# A nanobody against a STAS/SEC14 domain: what each edit did at the interface

Only one aromatic side chain belongs to this site on the target, a phenylalanine on a helix, surrounded mostly by small and greasy residues with a few charged ones among them. The target is a STAS/SEC14 domain-containing protein from Reyranella, and the chain shown may be one domain of it. The binder is a nanobody. A structure prediction model produced every structure and every binding outcome described here; none was measured.

Target sequence: MLYWIIDSRKRLVTHTAEGELTRGDLTAYFDAVTAADAWSWRKLFDARKARPTMTAEDLMAIGVRIRAQHARGVAGPIAIVLPEVESDTFTRLLGFIAVADRPMRVFKTLDPARQWIETT

Starting nanobody: EVQLVESGGGLVQPGGSLRLSCAASGYTFSINYMGWYRQAPGKGREFVAAINRSGFAMYADSVKGRFTISRDNSKNTVYLQMNSLRAEDTAVYYCAAIILAGVVTKYWGQGTQVTVSS

Predicted complex (target, then binder):
């Protein structure tokens, strides 16, 4: 499951994955960010409790979506808090995110990630 | 630090093939992905392909099916086999190494020119 808060006061999008993380979850998230015109905002992705279940085909489709969004405008900086349980699937997702030309950092814990992204 | 040396660029006719190589040296243990970007005159740098340590490959839609990325782990070298080349593939091709730890960092080679011309 993926939750998000689009905070217009801070111009910050926070999204949190808990348990199963699917292609459908990420598609819904991208649609919400697009509808809010928040693509260029700062992003905090808390994946500590995530269990990605995306196939290679799902990841390819997500990669296409990420590149299409990047072509429409500059993506904002992103802070990512890594899953507590190592995941090859999540590392592949990180690869697709890292292709974009944007400031990006990965963290093991939430507090430093929040501190960095809120001061960017 | 990571140093990247590209080779294999050149002039080729449309429909032809080229094979690019990129050898990494220095602190290569931390590299998660190696790959290729390209920059045509008057355009921004665009992603072409990348491959991780386990062989998982990513491709831009414009090159999928024509280009193949591969790696030789014993040499810290990645290859880009470019087939069915078109005029729009003309660009400087840059090798990239991507580190996904802490600050996500891309290291760049000096670039190798690929020209597709009749």
């Amino acid at each position: 499951m993926l939750y998000w808060i689009i905070d217009s006061r801070k111009r910050l999008v926070t999204h949190t994955a808990e348990g199963e993380l699917t292609r459908g979850d990420l598609t819904a998230y991208f649609d919400a960010v697009t509808a809010a015109d928040a693509w260029s905002w700062r992003k905090l992705f808390d994946a500590r409790k995530a269990r990605p279940t995306m196939t290679a085909e799902d990841l390819m489709a997500i990669g296409v979506r990420i590149r299409a969004q990047h072509a429409r405008g500059v993506a904002g900086p992103i802070a990512i808090v890594l899953p507590e349980v190592e995941s090859d699937t999540f590392t592949r997702l990180l690869g697709f995110i890292a292709v974009a030309d944007r400031p990006m950092r990965v963290f093991k814990t939430l507090d430093p990630a929040r501190q960095w992204i809120e001061t960017t | 630090e990571v140093q990247l040396v590209e080779s294999g660029g050149g002039l080729v006719q449309p429909g032809g093939s080229l094979r690019l190589s990129c050898a990494a040296s220095g602190y290569t243990f931390s590299i998660n992905y190696m790959g290729w970007y390209r920059q045509a005159p008057g355009k921004g740098r665009e992603f072409v392909a990348a491959i991780n340590r386990s062989g998982f490959a990513m491709y831009a839609d414009s090159v999928k099916g024509r280009f193949t990325i591969s790696r030789d782990n014993s040499k810290n070298t990645v290859y880009l086999q470019m087939n069915s080349l078109r005029a729009e593939d003309t660009a400087v091709y840059y090798c990239a190494a991507i580190i996904l730890a802490g600050v996500v960092t891309k290291y760049w080679g000096q670039g190798t020119q690929v020209t597709v011309s009749s």

Numbering runs sequentially along each chain, so it will not match standard antibody schemes. The phenylalanine is Phe96. Its helix also presents Arg92, Leu94, Gly95, Ala98 and Val99, and a nearby strand supplies Met104, Arg105 and Val106. In the starting model, CDR1 and CDR2 of the nanobody lay against the helix, while CDR3 ran beside the strand. The starting design was the first template, and each variant below was built on the template of the moment.

## 1. Lysine 106 to glutamine

The edit lysine 106 to glutamine, in CDR3, gave a far poorer predicted binder, and the template stayed as it was. The lysine side chain had hydrogen-bonded to the target backbone at Ala98 and Ala100. With glutamine, the model could not settle on a trustworthy placement of the nanobody. Glutamine is polar but shorter and uncharged, which may have left it a weak substitute.

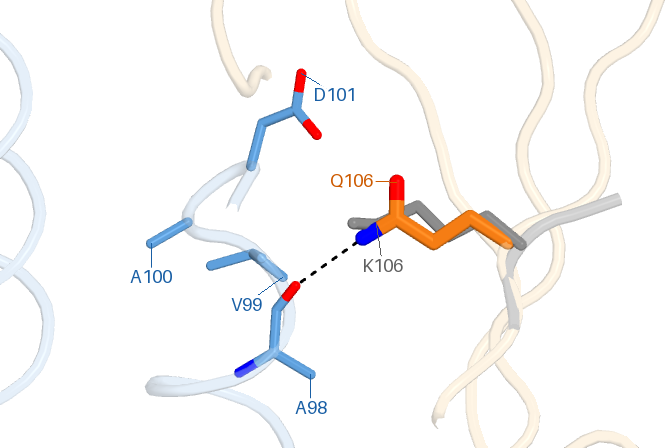
Close-up of lysine 106 to glutamine, with the old side chain in gray, the new one in orange and target residues Ala98, Val99, Ala100 and Asp101 in blue. The close-ups each come from a single predicted structure, whose polar contacts are dashed; the discussion ignores those that don't recur across predictions.

## 2. Valine 103 to glutamate

With valine 103 in CDR3 changed to glutamate, the variant was about as good a predicted binder as the template, which was kept. The valine had rested against the target's Arg105. The glutamate made only light contact with Met104 and Arg105, while the binder's Phe47 gained contact with Arg67. An acid near an arginine could have been expected to help, but no salt bridge was modelled, which may be why little changed.

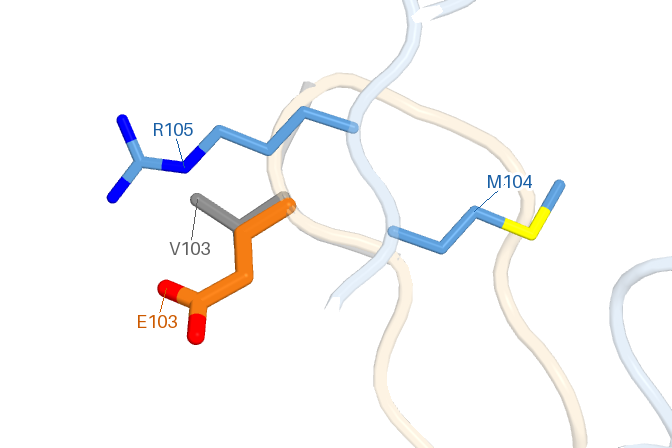
Close-up of valine 103 to glutamate, with target residues Met104 and Arg105.

## 3. Tyrosine 33 to tryptophan, alanine 57 to valine

Tyrosine 33 to tryptophan (CDR1) and alanine 57 to valine (CDR2) together made a poorer predicted binder, so neither was carried forward. Trp33 still lay against Gly95, as the tyrosine had. Position 57 lost its slight contact with Met60, and the binder's Asp61 lost a salt bridge with Arg67. Both new side chains are larger than the old ones and may have fitted less well, but the pair cannot be separated.

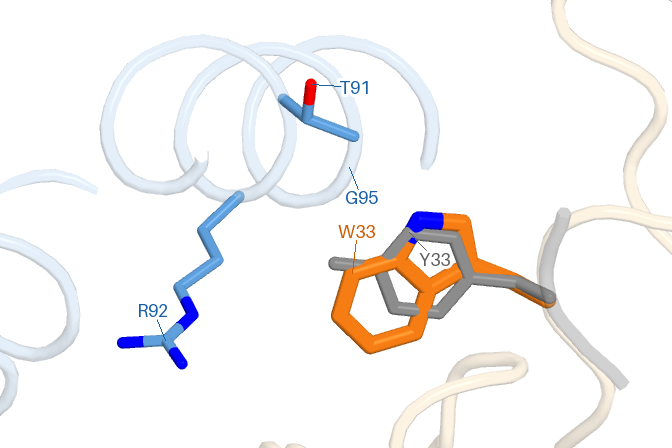
Close-up of tyrosine 33 to tryptophan, with target residues Thr91, Arg92 and Gly95.

## 4. Asparagine 52 to tyrosine, tyrosine 59 to phenylalanine, alanine 101 to threonine

This variant combined asparagine 52 to tyrosine and tyrosine 59 to phenylalanine, both in CDR2, with alanine 101 to threonine in CDR3. It was a far poorer predicted binder, and the template was retained. Yet Tyr52 gained a hydrogen bond to Asp88 and lay against Asp88, Thr91 and Arg92, where the asparagine had only grazed Arg92. The binder's Tyr33 side chain also gained a hydrogen bond to the backbone of Arg92. Phe59 kept a slight contact with Arg67, and Thr101 lost a slight one with Val106. These contacts do not explain so large a drop.

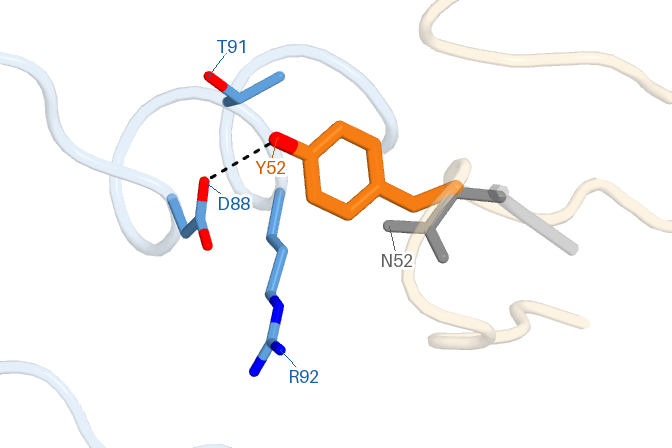
Close-up of asparagine 52 to tyrosine, with target residues Asp88, Thr91 and Arg92.

## 5. Isoleucine 98 to valine

Isoleucine 98 to valine, a small trim in CDR3, nonetheless produced a far poorer predicted binder; the template did not change. Both side chains made the same faint contact with the target's Ala98, and Lys106 even gained a side-chain hydrogen bond to the backbone of Val99. The listed contacts give no reason for the loss.

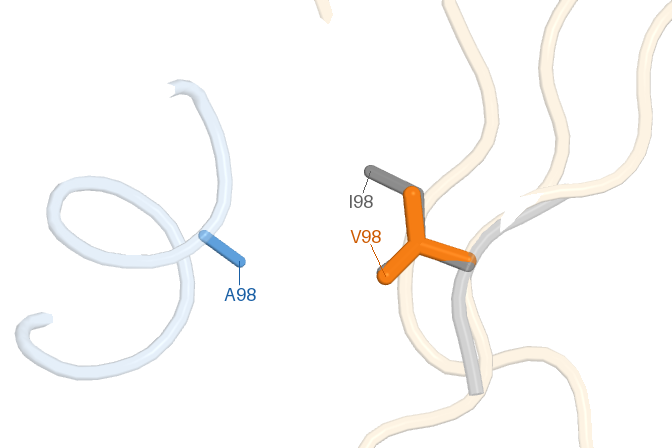
Close-up of isoleucine 98 to valine, with target residue Ala98.

## 6. Tyrosine 33 to phenylalanine, methionine 58 to arginine, alanine 101 to serine

The edits here were tyrosine 33 to phenylalanine, methionine 58 to arginine and alanine 101 to serine. The result was a far poorer predicted binder, and none was kept. In the template, Tyr33 met Gly95, Met58 covered Gly95 and Phe96, and Ala101 lightly touched Val106. The variant had no reliable placement to compare. Putting a charge where methionine met an aromatic ring may have hurt, though three edits came together and none can be singled out.

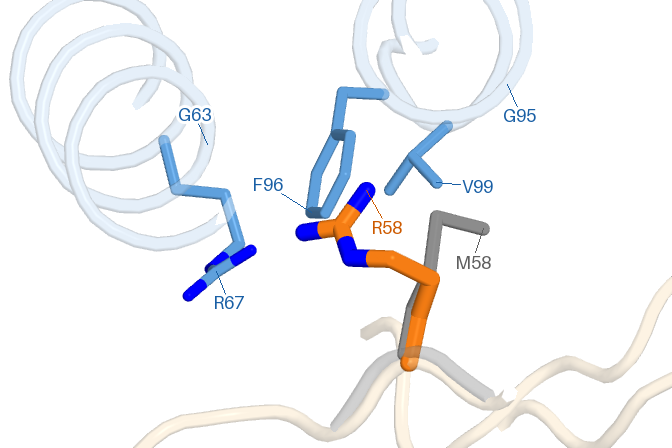
Close-up of methionine 58 to arginine, the variant laid onto the earlier design's pose, with target residues Gly63, Arg67, Gly95, Phe96 and Val99.

## 7. Phenylalanine 56 to aspartate, valine 103 to threonine, valine 104 to isoleucine

Phenylalanine 56 to aspartate, valine 103 to threonine and valine 104 to isoleucine together yielded a far poorer predicted binder, leaving the template in place. Phe56, in CDR2, had sat against Arg92 and Phe96. Val103 had lain on Arg105, and Val104 had contacted Met104 while pairing with it backbone to backbone. The model found no dependable pose for the variant. A small acid cannot replace the ring's apolar surface, one plausible reason among three edits.

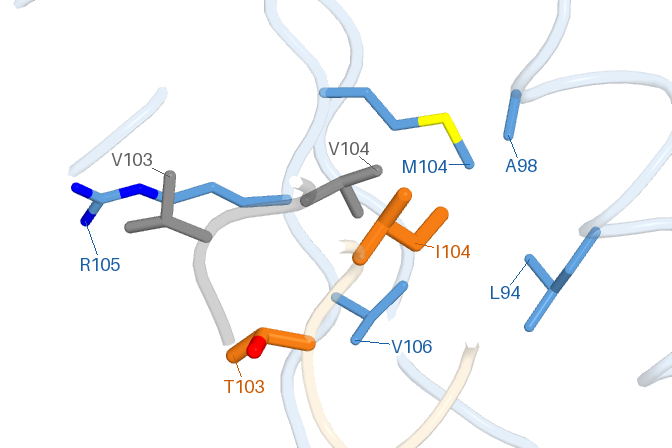
Close-up of valine 104 to isoleucine and valine 103 to threonine, with target residues Leu94, Ala98, Met104, Arg105 and Val106.

## 8. Phenylalanine 56 to aspartate, valine 104 to isoleucine

Phenylalanine 56 to aspartate and valine 104 to isoleucine were then tried without the threonine. Again the variant was a far poorer predicted binder, and the template stood. Its placement was again unreliable, so threonine 103 was not needed for the failure. Losing the aromatic ring beside Phe96 remains a plausible cause, but the isoleucine was present both times and is not cleared.

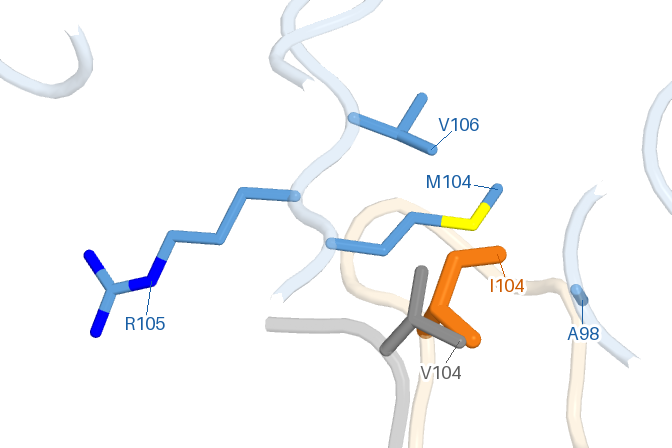
Close-up of valine 104 to isoleucine, with target residues Ala98, Met104, Arg105 and Val106.

## 9. Tyrosine 33 to leucine, phenylalanine 56 to tryptophan

The combination of tyrosine 33 to leucine and phenylalanine 56 to tryptophan was a far poorer predicted binder and was set aside. Tyr33 had covered Gly95, and Phe56 had covered Arg92 and Phe96; neither replacement could be placed with confidence. Leucine gives up an aromatic ring, while tryptophan is bulkier than phenylalanine. Either change could have mattered, and the variant does not say which.

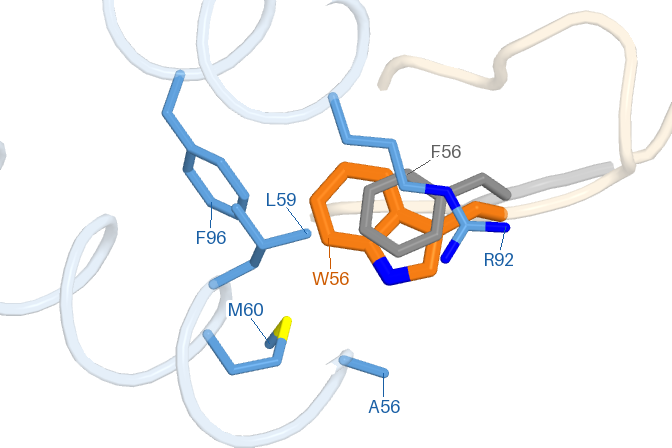
Close-up of phenylalanine 56 to tryptophan, with target residues Ala56, Leu59, Met60, Arg92 and Phe96.

## 10. Methionine 34 to isoleucine

Methionine 34 to isoleucine, in CDR1, made a better predicted binder and became the new template. Neither side chain had a lasting contact with the target, so the interface does not explain the gain. An indirect effect, through packing within the nanobody, is possible but not shown.

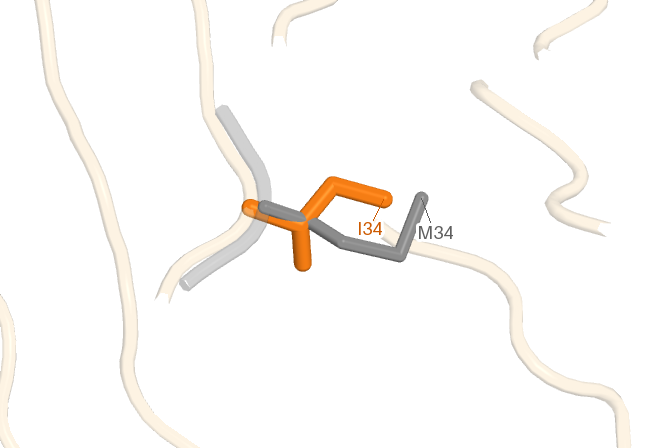
Close-up of methionine 34 to isoleucine, with no target residue close enough to be drawn.

## 11. Methionine 58 to glycine, valine 103 to threonine

On the Ile34 template, methionine 58 to glycine and valine 103 to threonine gave a far poorer predicted binder, and neither was adopted. The nanobody shifted on the target. Gly58 only grazed Asp88, Thr91 and Arg92, where Met58 had covered Gly95 and Phe96. Thr103 made a backbone hydrogen bond to Arg105. Elsewhere, Tyr37 lost its side-chain hydrogen bond to the backbone of Val99, and Phe56 lost Phe96. Glycine has no side chain to fill the methionine's place, which may have contributed, but the threonine changed too.

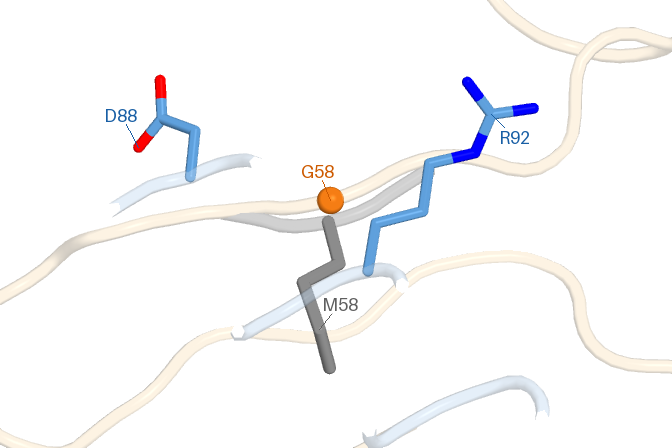
Close-up of methionine 58 to glycine, the old binder laid onto the new pose, with target residues Asp88 and Arg92.

## 12. Asparagine 52 to phenylalanine, tyrosine 59 to arginine, leucine 100 to tyrosine

Asparagine 52 to phenylalanine, tyrosine 59 to arginine and leucine 100 to tyrosine made a far poorer predicted binder when combined, and the template was unchanged. Asn52 had no steady partner on the target, Tyr59 used its backbone to hydrogen-bond to Arg67, and Leu100 lay against Leu94. No credible pose emerged for the variant. Tyrosine is larger and more polar than leucine and may have suited that greasy contact poorly, but the three effects cannot be told apart.

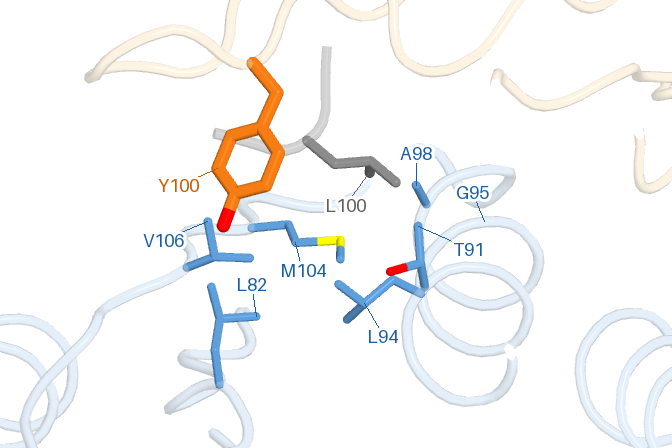
Close-up of leucine 100 to tyrosine, the variant laid onto the earlier design's pose, with target residues Leu82, Thr91, Leu94, Gly95, Ala98, Met104 and Val106.

## 13. Phenylalanine 56 to glutamate

Phenylalanine 56 to glutamate, made alone, was a far poorer predicted binder, and the phenylalanine stayed. In the template it touched Ala56, Arg92 and Phe96; with glutamate, the model lost any firm placement. Although Arg92 is close enough to attract an acid, a charged side chain probably could not replace the ring's contact with Ala56 and Phe96.

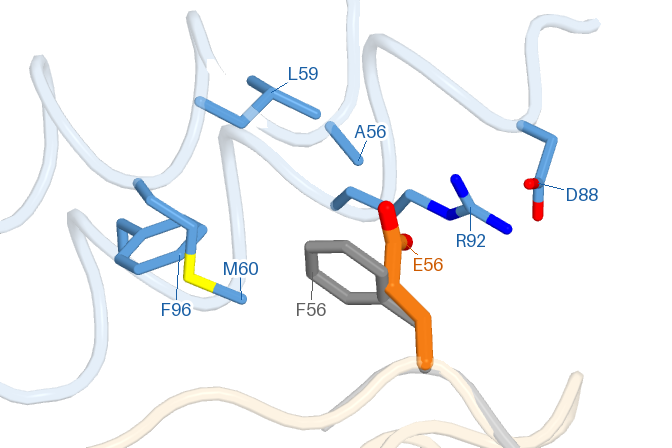
Close-up of phenylalanine 56 to glutamate, the variant laid onto the earlier design's pose, with target residues Ala56, Leu59, Met60, Asp88, Arg92 and Phe96.

## 14. Tyrosine 33 to phenylalanine, asparagine 52 to aspartate

Tyrosine 33 to phenylalanine and asparagine 52 to aspartate together formed a better predicted binder, and both entered the template. Phe33 kept the contact with Gly95 and added Arg92. Asp52 formed a salt bridge with Arg92, where asparagine had no steady contact, and the binder's Ser54 gained a hydrogen bond to the same arginine. Opposite charges offer a simple reason for the gain, though the share due to each edit is unknown.

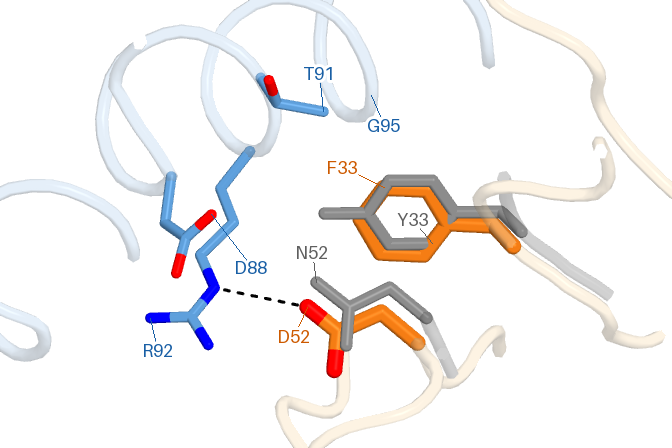
Close-up of tyrosine 33 to phenylalanine and asparagine 52 to aspartate, with target residues Asp88, Thr91, Arg92 and Gly95.

## 15. Alanine 101 to serine, glycine 102 to arginine, lysine 106 to alanine

Alanine 101 to serine, glycine 102 to arginine and lysine 106 to alanine, all in CDR3, led to a far poorer predicted binder, so the template held. Lys106 had hydrogen-bonded through its side chain to the backbone of Ala98 and Ala100 and lain against Val99; Ala106 only brushed Ala98. Ser101 kept a slight contact with Val106, and Arg102 kept the backbone pairing there. Tyr37 lost its hydrogen bond to the backbone of Val99. Alanine cannot make the lysine's side-chain hydrogen bonds, a likely contributor, but the other edits may share the blame.

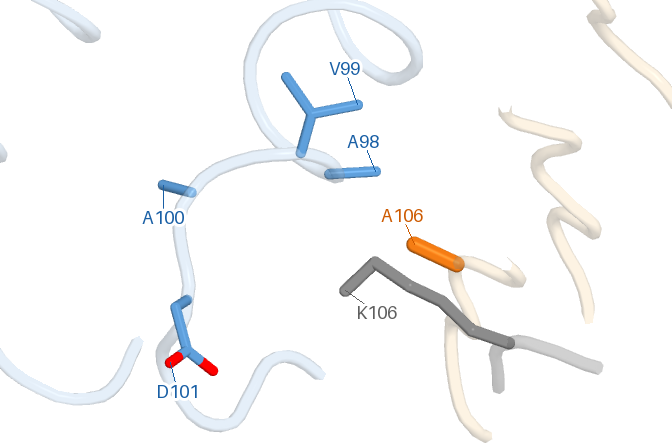
Close-up of lysine 106 to alanine, with target residues Ala98, Val99, Ala100 and Asp101.

## 16. Tyrosine 59 to aspartate, isoleucine 99 to arginine, alanine 101 to serine

Tyrosine 59 to aspartate, isoleucine 99 to arginine and alanine 101 to serine combined into a better predicted binder, and all three joined the template. Position 59 kept its hydrogen bond to Arg67, which comes from the binder's backbone and so could survive a new side chain. Arg99, like the isoleucine, had no steady target contact, and Ser101 still lightly touched Val106. Leu100 gained contact with Gly95, while Asp61 lost its salt bridge with Arg67. This mixed picture does not clearly explain the improvement.

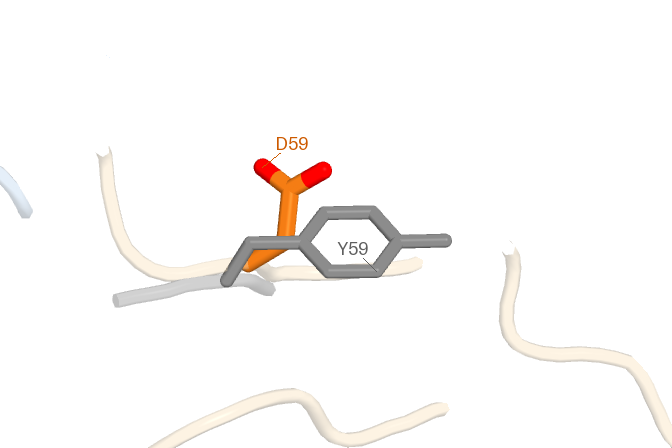
Close-up of tyrosine 59 to aspartate, with no target residue close enough to be drawn.

## 17. Leucine 100 to isoleucine

Leucine 100 to isoleucine proved a far poorer predicted binder, and the leucine was kept. Leu100 had rested on Leu94 and Gly95. Ile100 held Leu94 but exchanged Gly95 for Ala98 and Val106, and Phe33 lost its contact with Arg92. Other CDR3 residues gained contacts with Val99, so the loss was not simply one of fewer contacts. The two side chains are equally greasy but differently branched, which suggests that shape matters here.

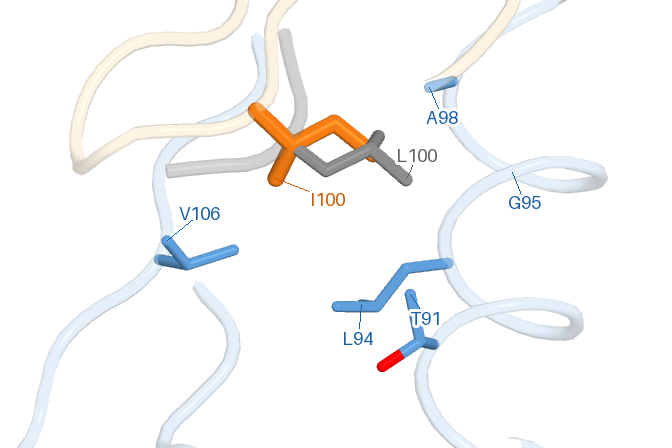
Close-up of leucine 100 to isoleucine, with target residues Thr91, Leu94, Gly95, Ala98 and Val106.

## 18. Phenylalanine 33 to alanine

Phenylalanine 33 to alanine was a far poorer predicted binder, and the template remained unchanged. Phe33 had covered Arg92 and Gly95; after the edit, the model no longer placed the nanobody with any assurance. Alanine is too small to replace the ring, the likeliest reason for the drop.

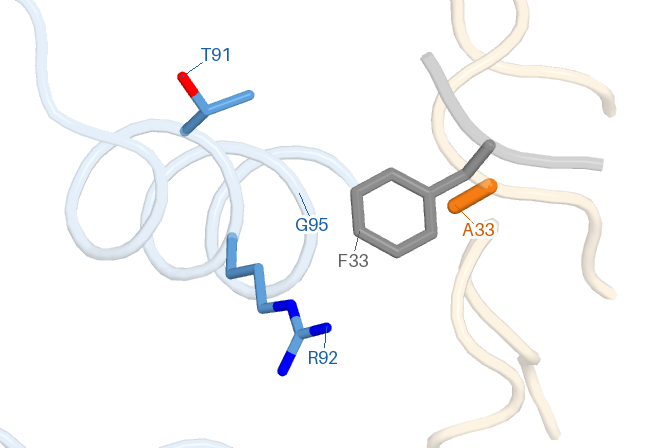
Close-up of phenylalanine 33 to alanine, with target residues Thr91, Arg92 and Gly95.

## The best design

The best design was the template from variant 16. It carried Phe33, Ile34, Asp52, Asp59, Arg99 and Ser101, and was a far better predicted binder than the starting design, with a confidently modelled interface.

Final nanobody: EVQLVESGGGLVQPGGSLRLSCAASGYTFSINFIGWYRQAPGKGREFVAAIDRSGFAMDADSVKGRFTISRDNSKNTVYLQMNSLRAEDTAVYYCAAIRLSGVVTKYWGQGTQVTVSS

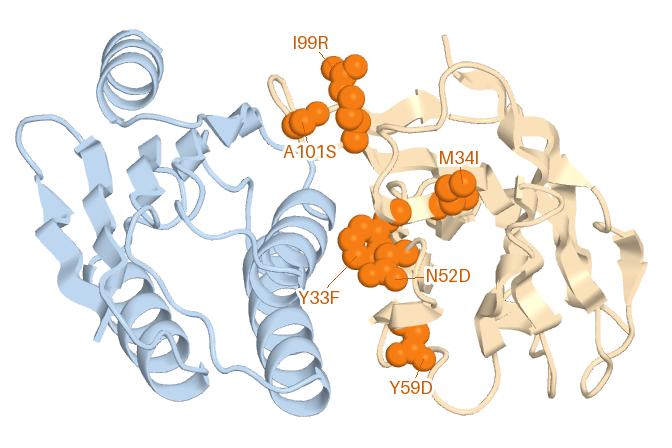
The whole final complex, with the target in pale blue, the binder in pale orange and the side chains that differ from the start as orange spheres.

## What this target wants from a binder

The predictions favor an aromatic ring at binder position 56, against Ala56, Arg92 and Phe96. Glutamate failed there alone, aspartate failed in company, and tryptophan failed beside another edit, so phenylalanine is the safest choice. Position 33 also favors a ring, over Arg92 and Gly95. Alanine failed alone; phenylalanine arrived in an improved pair, while tryptophan belonged to a poorer one.

Arg92 appears to reward an acid at position 52, although Asp52 was never tested apart from Phe33. Large aromatic residues at 52 appeared only in failed combinations. At 100, leucine is favored against Leu94 and Gly95, and even isoleucine was costly. At 106, the predictions favor lysine, whose side chain reaches the target backbone at Ala98 and Ala100; glutamine failed alone and alanine in company. Methionine 58 is best kept over Gly95 and Phe96, with less certainty, since arginine and glycine were tried only alongside other edits.

Some positions matter in ways contacts do not show. Isoleucine is favored at 98, where valine failed, and at 34, where it improved on methionine without touching the target. Position 103 seems more forgiving, having accepted glutamate with little change. At 59, 102 and 104, the binder's backbone makes hydrogen bonds, to Arg67, Val106 and Met104 respectively. Keeping that backbone in place is sensible, but it does not make every side chain there safe.

Overall, the predictions favor rings and a well-shaped leucine against the helix, an acid facing Arg92 and a lysine reaching the backbone beyond it. They advise against putting charge in place of Phe56, or trimming Phe33.